# Fitting a helical minibinder to a bacterial nicotinamide N-methylase

The surface this binder covers on a bacterial nicotinamide N-methylase is rich in aromatic rings, with acidic side chains and stretches of loop around them. The binder is a helical protein of 86 residues that meets it mainly through its second and third helices.

Target sequence: MVFSDDRIFLMIQRILPSCMPSSVLLEEFCPLGPVTGCHEIRVRRSQAVFALWEAWEQEVGRVCPVPFWAVVWPAAQVLARFILDQPDIVRGKEVIEIGCGGGVASIAAAGARTVTANDVDPVALEIACQNAAHNRVYMQFDSENHIETGSVGQAQLVLCSDFFYTKKDSLALTSLLEKCRDRSVTILIGDGGRAFVPSDYREILREEWVDTDWHLEGREKRTVKILRY

Starting binder: GMSRELEELIEEVREEVKDNPEALENFNLFAKFLRHSLEEMEEEGLDRYVDLIYGFAGGLREFYLRDSPKFDEFVREVRREIERRL

Each variant mutates the current lead, meaning the best binder so far, and is compared with it. All structures and binding effects here come from computation, with no measurement behind them.

## 1. K32R and F56P

Problem: Binder K32 rests on target W53 and forms a salt bridge with E57, while binder F56 lies against target F50, W214 and H215. What do K32R and F56P do?

Solution: The modelled interaction gets weaker, and no reliable pose emerges. Proline may disrupt helix 3, though neither mutation is tested alone.

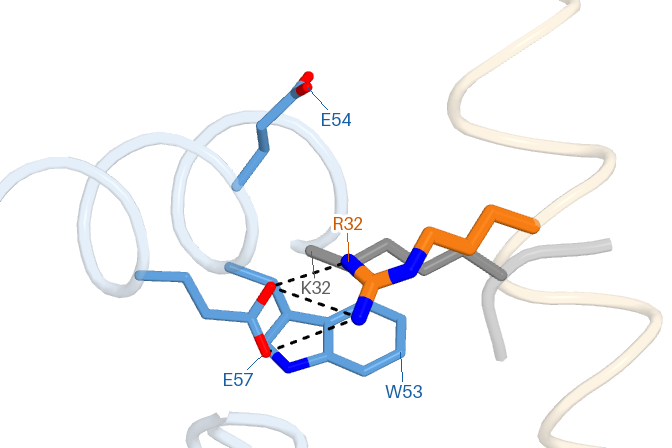
K32R beside target W53, E54 and E57, with the old side chain gray, the new one orange and target residues blue. Throughout, dashed lines are the polar contacts of just the one model drawn; the text counts only contacts that most of the models share.

## 2. D47Y, Y49R and Y64F

Problem: Binder D47 hydrogen-bonds to target T166, and binder Y49 and Y64 touch target F68 and W214, respectively. How do D47Y, Y49R and Y64F fare?

Solution: This variant is inferior by the score and cannot be placed with confidence. The cost could come from any of the altered contacts.

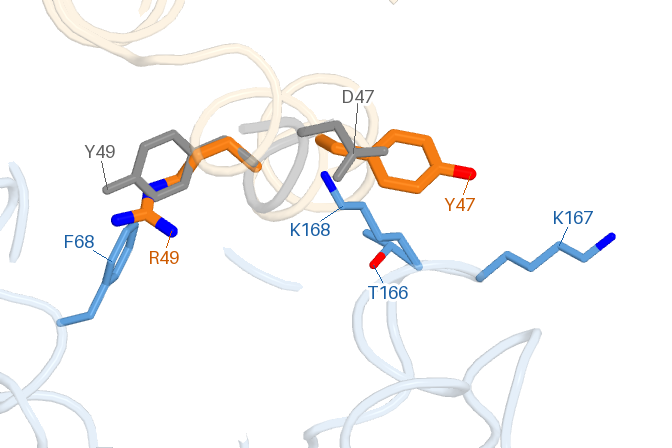
D47Y and Y49R with target F68, T166, K167 and K168.

## 3. H36R, E40A and F56R

Problem: In helix 2, binder H36 touches target W53, while binder E40 has no steady partner. What if H36R and E40A accompany F56R, at the position facing target F50, W214 and H215?

Solution: The modelled interaction gets stronger, making this the current lead. Binder R36 touches target W53 and V63 and pairs with E57, while binder R56 meets target F50 and L216. Binder K32 and D51 gain salt bridges to target E54 and R194, respectively. Positive charge plausibly suits this acidic surface, but no single mutation can take the credit.

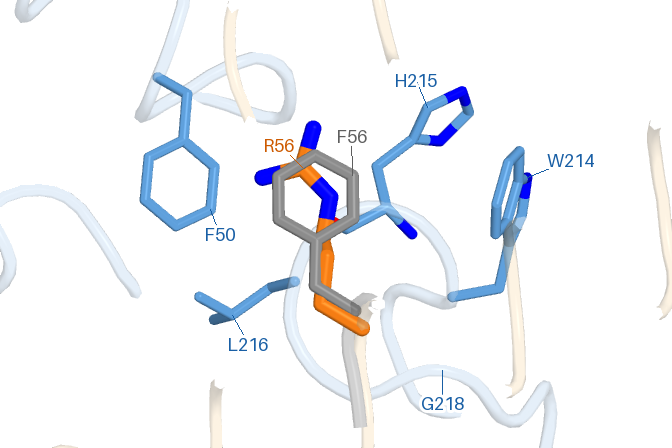
F56R among target F50, W214, H215 and L216.

## 4. Y49A

Problem: Binder Y49, early in helix 3, leans on target F68. What happens when Y49A removes its ring?

Solution: The predicted interaction becomes far weaker, with no dependable pose. The ring may help steady this lead's placement.

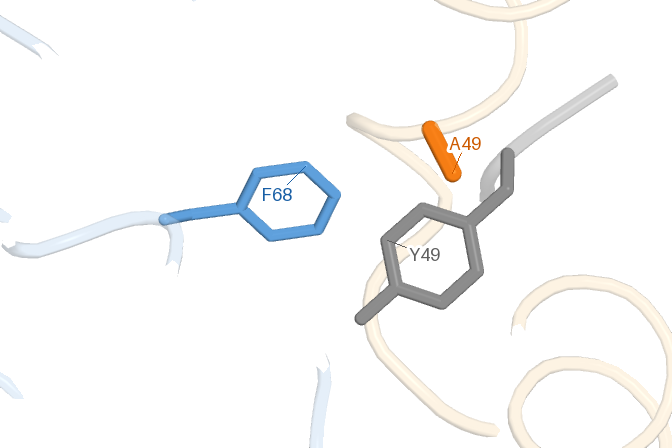
Y49A next to target F68.

## 5. E44I

Problem: Binder E44, late in helix 2, makes no lasting target contact. Does the hydrophobic swap E44I matter?

Solution: By the score it is far inferior, and the binder's placement becomes uncertain. The contacts do not explain why.

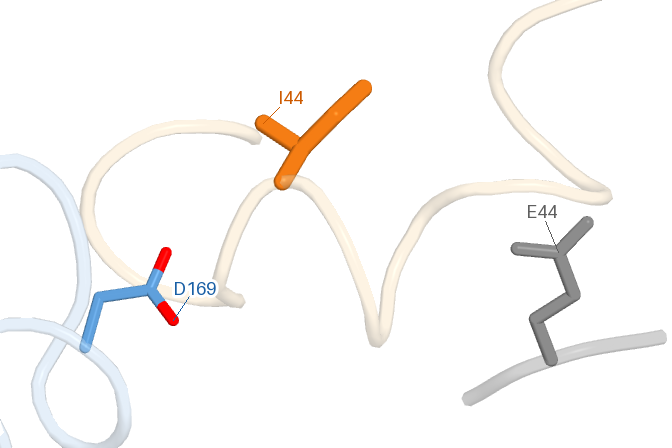
E44I with target D169, the variant overlaid on the earlier design's pose.

## 6. K32G, R36Y and G55A

Problem: Binder K32 and R36 pair with target glutamates, and binder G55 grazes target E217 and G218. What follows from K32G, R36Y and G55A?

Solution: The modelled interaction gets much weaker, leaving no clear pose. Lost salt bridges are a plausible cause, and glycine may also loosen helix 2.

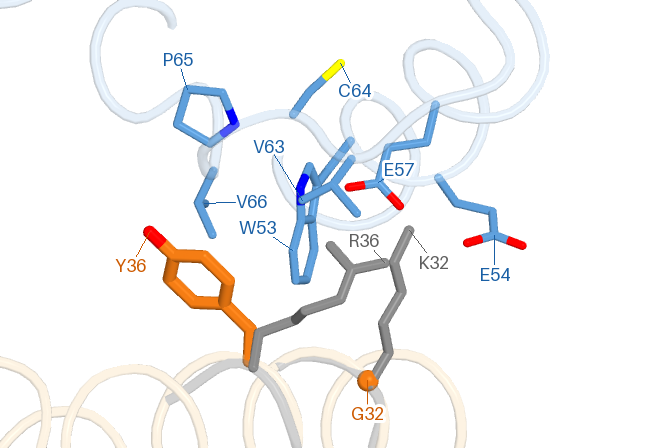
R36Y and K32G overlaid on the earlier design's pose, with target W53, E54 and E57.

## 7. E44I and L46D

Problem: Neither binder E44 nor L46, in the following loop, holds a steady target contact. What does E44I do together with L46D?

Solution: The pair is superior by the score and becomes the current lead. The binder shifts, settling I44 against target V63, C64 and P65, while its D46 brushes target P65 and V66. Binder K32 leaves target W53 and E57. Since E44I alone scores poorly, aspartate probably permits a pose in which isoleucine reaches this nonpolar loop.

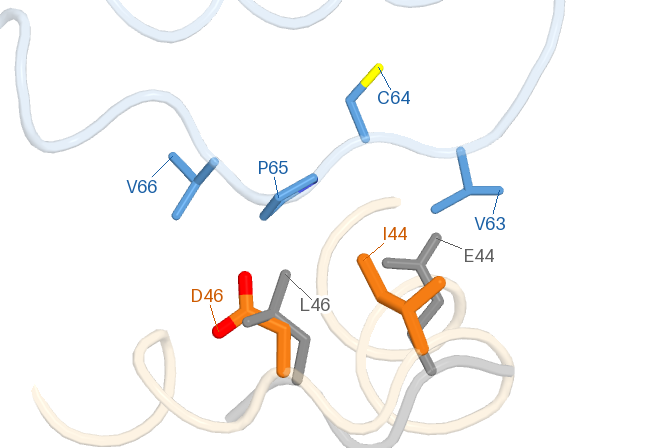
E44I and L46D with target V63, C64, P65 and V66, the old binder overlaid on the new pose.

## 8. R48D, G55Y and F63K

Problem: Binder R48 hydrogen-bonds to the target's V66 backbone and touches its F68 and Y165. Binder G55 skims target E217 and G218, and binder F63 meets target W214. How do R48D, G55Y and F63K compare?

Solution: The score is about level, so the lead stays. Binder D48 retains target Y165 but sits near the like-charged D169. Binder K63 still reaches target W214, and binder Y55 makes only glancing contacts. Gains and losses may cancel.

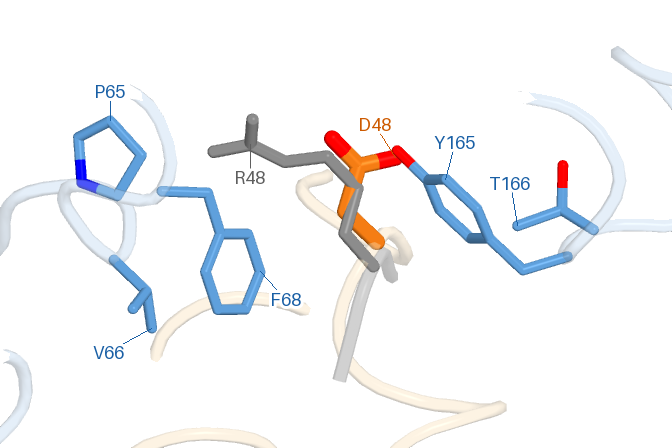
R48D with target V66, F68 and Y165.

## 9. R56L

Problem: Binder R56 lies against target F50, H215, L216 and E217, hydrogen-bonding to the H215 backbone. What changes with R56L?

Solution: A weaker modelled interaction results. Leucine keeps most of the packing but cannot make that hydrogen bond, and binder N26 and R48 lose theirs too. Arginine's polar tip therefore seems useful here.

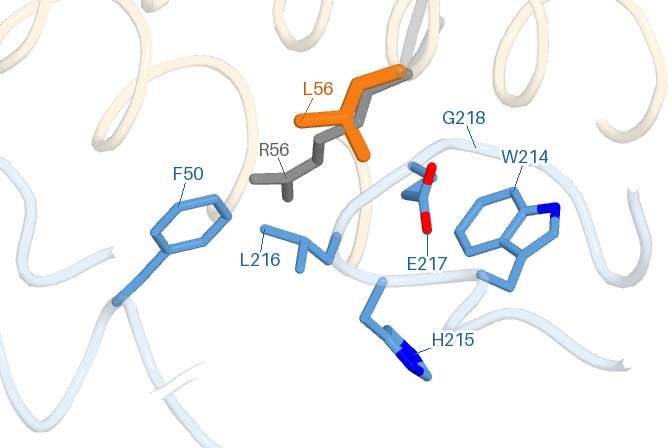
R56L with target F50, H215, L216 and E217.

## 10. F33Q

Problem: Binder F33, in helix 2, sits against target F50 and W53. What is the effect of F33Q?

Solution: The predicted interaction is essentially unchanged, and the lead is kept. Glutamine touches only target F50, but binder E43 and D46 gain contacts with target V63 and V66, which may compensate.

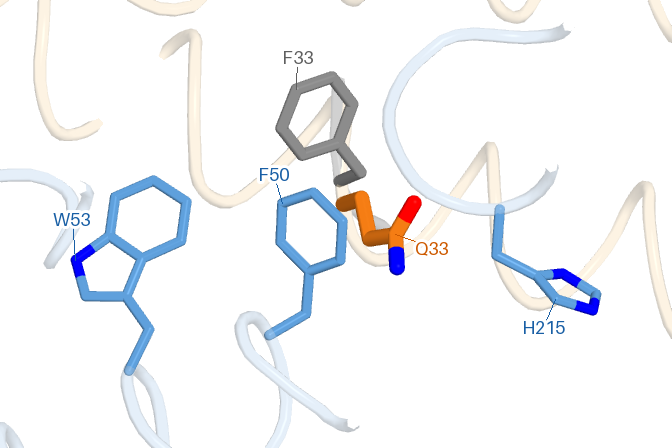
F33Q with target F50, W53 and H215.

## 11. R48D, G59D and F63K

Problem: Binder R48 bonds to the target's V66 backbone, binder G59 lightly meets target W214 and G218, and binder F63 rests on that tryptophan. What comes of R48D, G59D and F63K?

Solution: The variant is far inferior by the score and lacks a trustworthy pose. R48D and F63K are tolerated alongside G55Y, so suspicion falls on G59D, which may force a charge into a tight space.

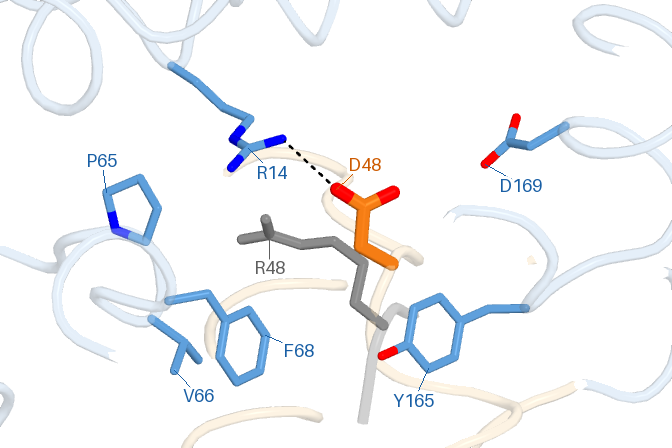
R48D with target V66, F68, Y165 and D169.

## 12. R36H

Problem: Binder R36 lies along target W53 and E54 and forms a salt bridge with E57. What does restoring histidine with R36H do?

Solution: It weakens the modelled interaction. Histidine still touches these residues, but a hydrogen bond replaces the salt bridge, suggesting that arginine's charge and reach matter.

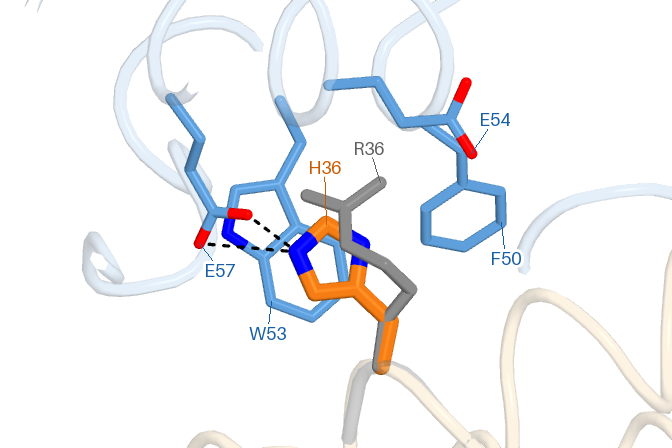
R36H with target W53, E54 and E57.

## 13. G59S

Problem: Binder G59, in helix 3, only brushes target W214 and G218. How does the small side chain added by G59S fare?

Solution: It is inferior by the score. Serine hydrogen-bonds to the target's G218 backbone, but binder N26 and Y49 lose hydrogen bonds. As with G59D, a side chain here may disturb the helix's close approach.

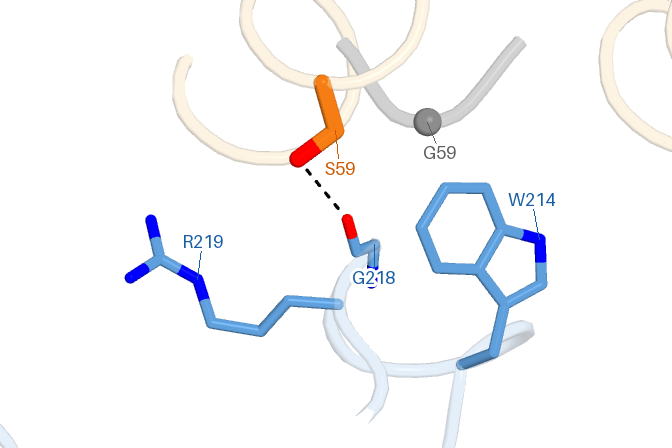
G59S with target W214, G218 and R219.

## 14. D51E and L52K

Problem: Binder D51 touches target Y165 and pairs with R194, while binder L52 nestles among target F68, W73, L216 and E217. What do D51E and L52K bring?

Solution: The modelled interaction gets far weaker, and no convincing pose remains. Burying lysine in a largely hydrophobic pocket is the likelier cause, although the longer glutamate could contribute.

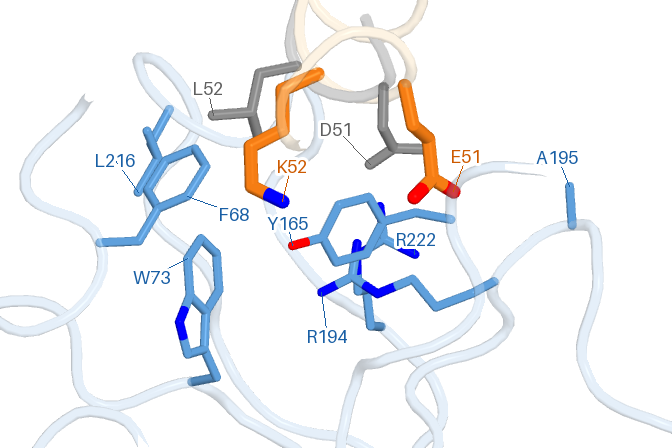
L52K and D51E with target F68, W73, Y165, R194 and L216.

## 15. Y49A

Problem: Binder Y49 now contacts target W53 and V66 and hydrogen-bonds to the V66 backbone. What does Y49A do in this setting?

Solution: The variant is far superior by the score and becomes the current lead. Alanine just grazes target F68, while binder R36 gains a salt bridge to target E54. The same mutation is costly in variant 4, before the pose shifts. Perhaps the ring supports the earlier arrangement but crowds this one.

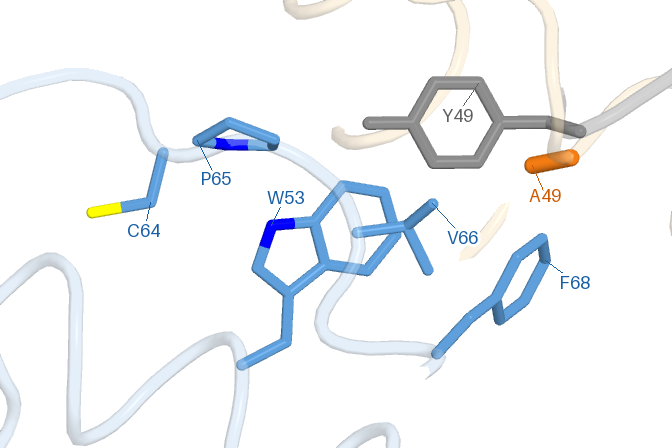
Y49A with target W53, V66 and F68.

## 16. N20D, F33Y and K70R

Problem: Binder F33 touches target F50 and W53, whereas binder N20 and K70 have no steady target partners. How do N20D, F33Y and K70R affect the design?

Solution: The predicted interaction weakens. Binder Y33 keeps only target F50, and the other mutated residues stay out of contact. F33Q loses the same ring contact without penalty, so that loss alone does not explain the result.

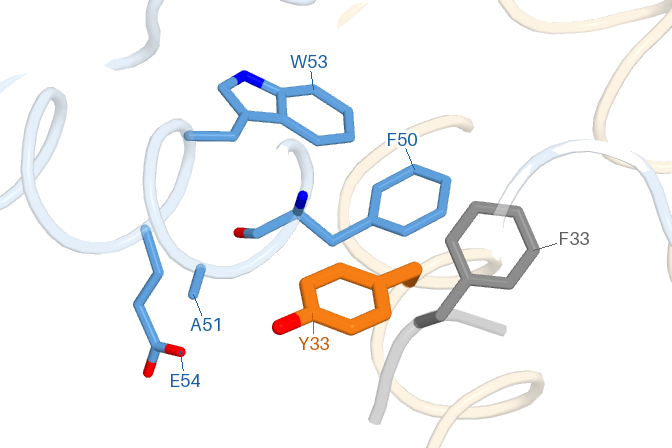
F33Y with target F50, A51, W53 and E54.

## 17. D46L and R56M

Problem: Binder D46 and R56 hydrogen-bond to the target backbone at V66 and H215, respectively. What happens with D46L and R56M?

Solution: The modelled interaction is much weaker, with no reliable placement. Neither new side chain can replace those bonds, a likely cost that agrees with variants 5, 7 and 9.

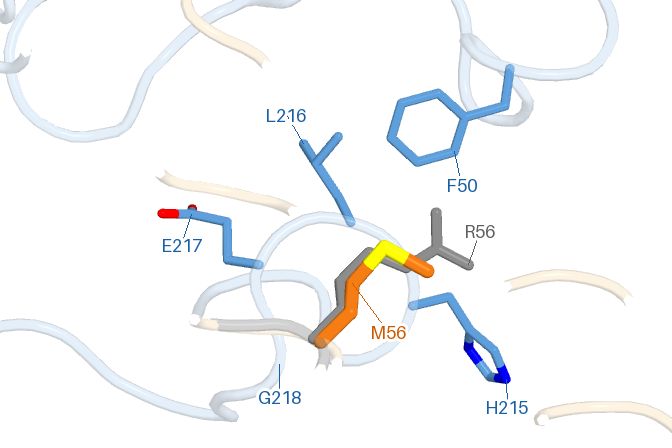
R56M overlaid on the earlier design's pose, with target F50, H215 and L216.

## What this target wants

The best design is variant 15, which carries H36R, E40A, E44I, L46D, Y49A and F56R. It is far superior to the start by the score, and its interface is predicted with confidence.

Final binder: GMSRELEELIEEVREEVKDNPEALENFNLFAKFLRRSLEAMEEIGDDRAVDLIYGRAGGLREFYLRDSPKFDEFVREVRREIERRL

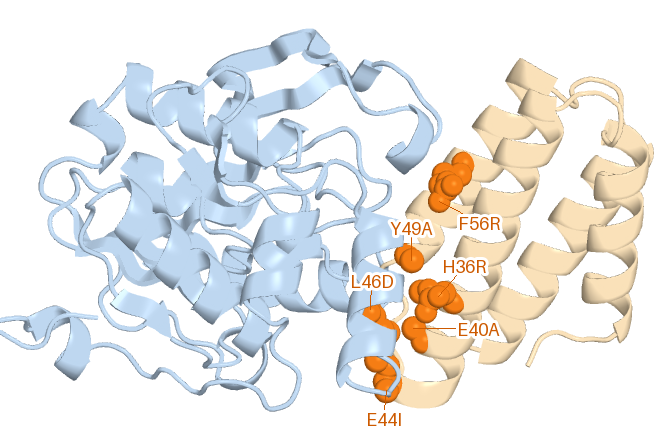
The final complex, with the target pale blue, the binder pale orange and side chains that differ from the start as orange spheres.

The predictions favor a hydrophobic center, with binder L52 among target F50, F68, W73 and L216. Binder F33 covers target F50 and W53, though glutamine is tolerated there in an earlier lead. Binder N26, F63 and Y64 gather around target W214.

Around that center, they favor specific polar partners: binder R36 for target E54 and E57, binder D51 for target R194, and binder R56 for the target's H215 backbone. Along the target loop from V63 to V66, they favor the binder's nonpolar I44 together with D46, which joins binder R48 in bonding to the backbone.

In this pose, the predictions also favor small residues at binder positions 49 and 59. They disfavor histidine at 36 and leucine at 56 and, on the less direct evidence of combined mutations, proline in helix 3 and a charge at 52.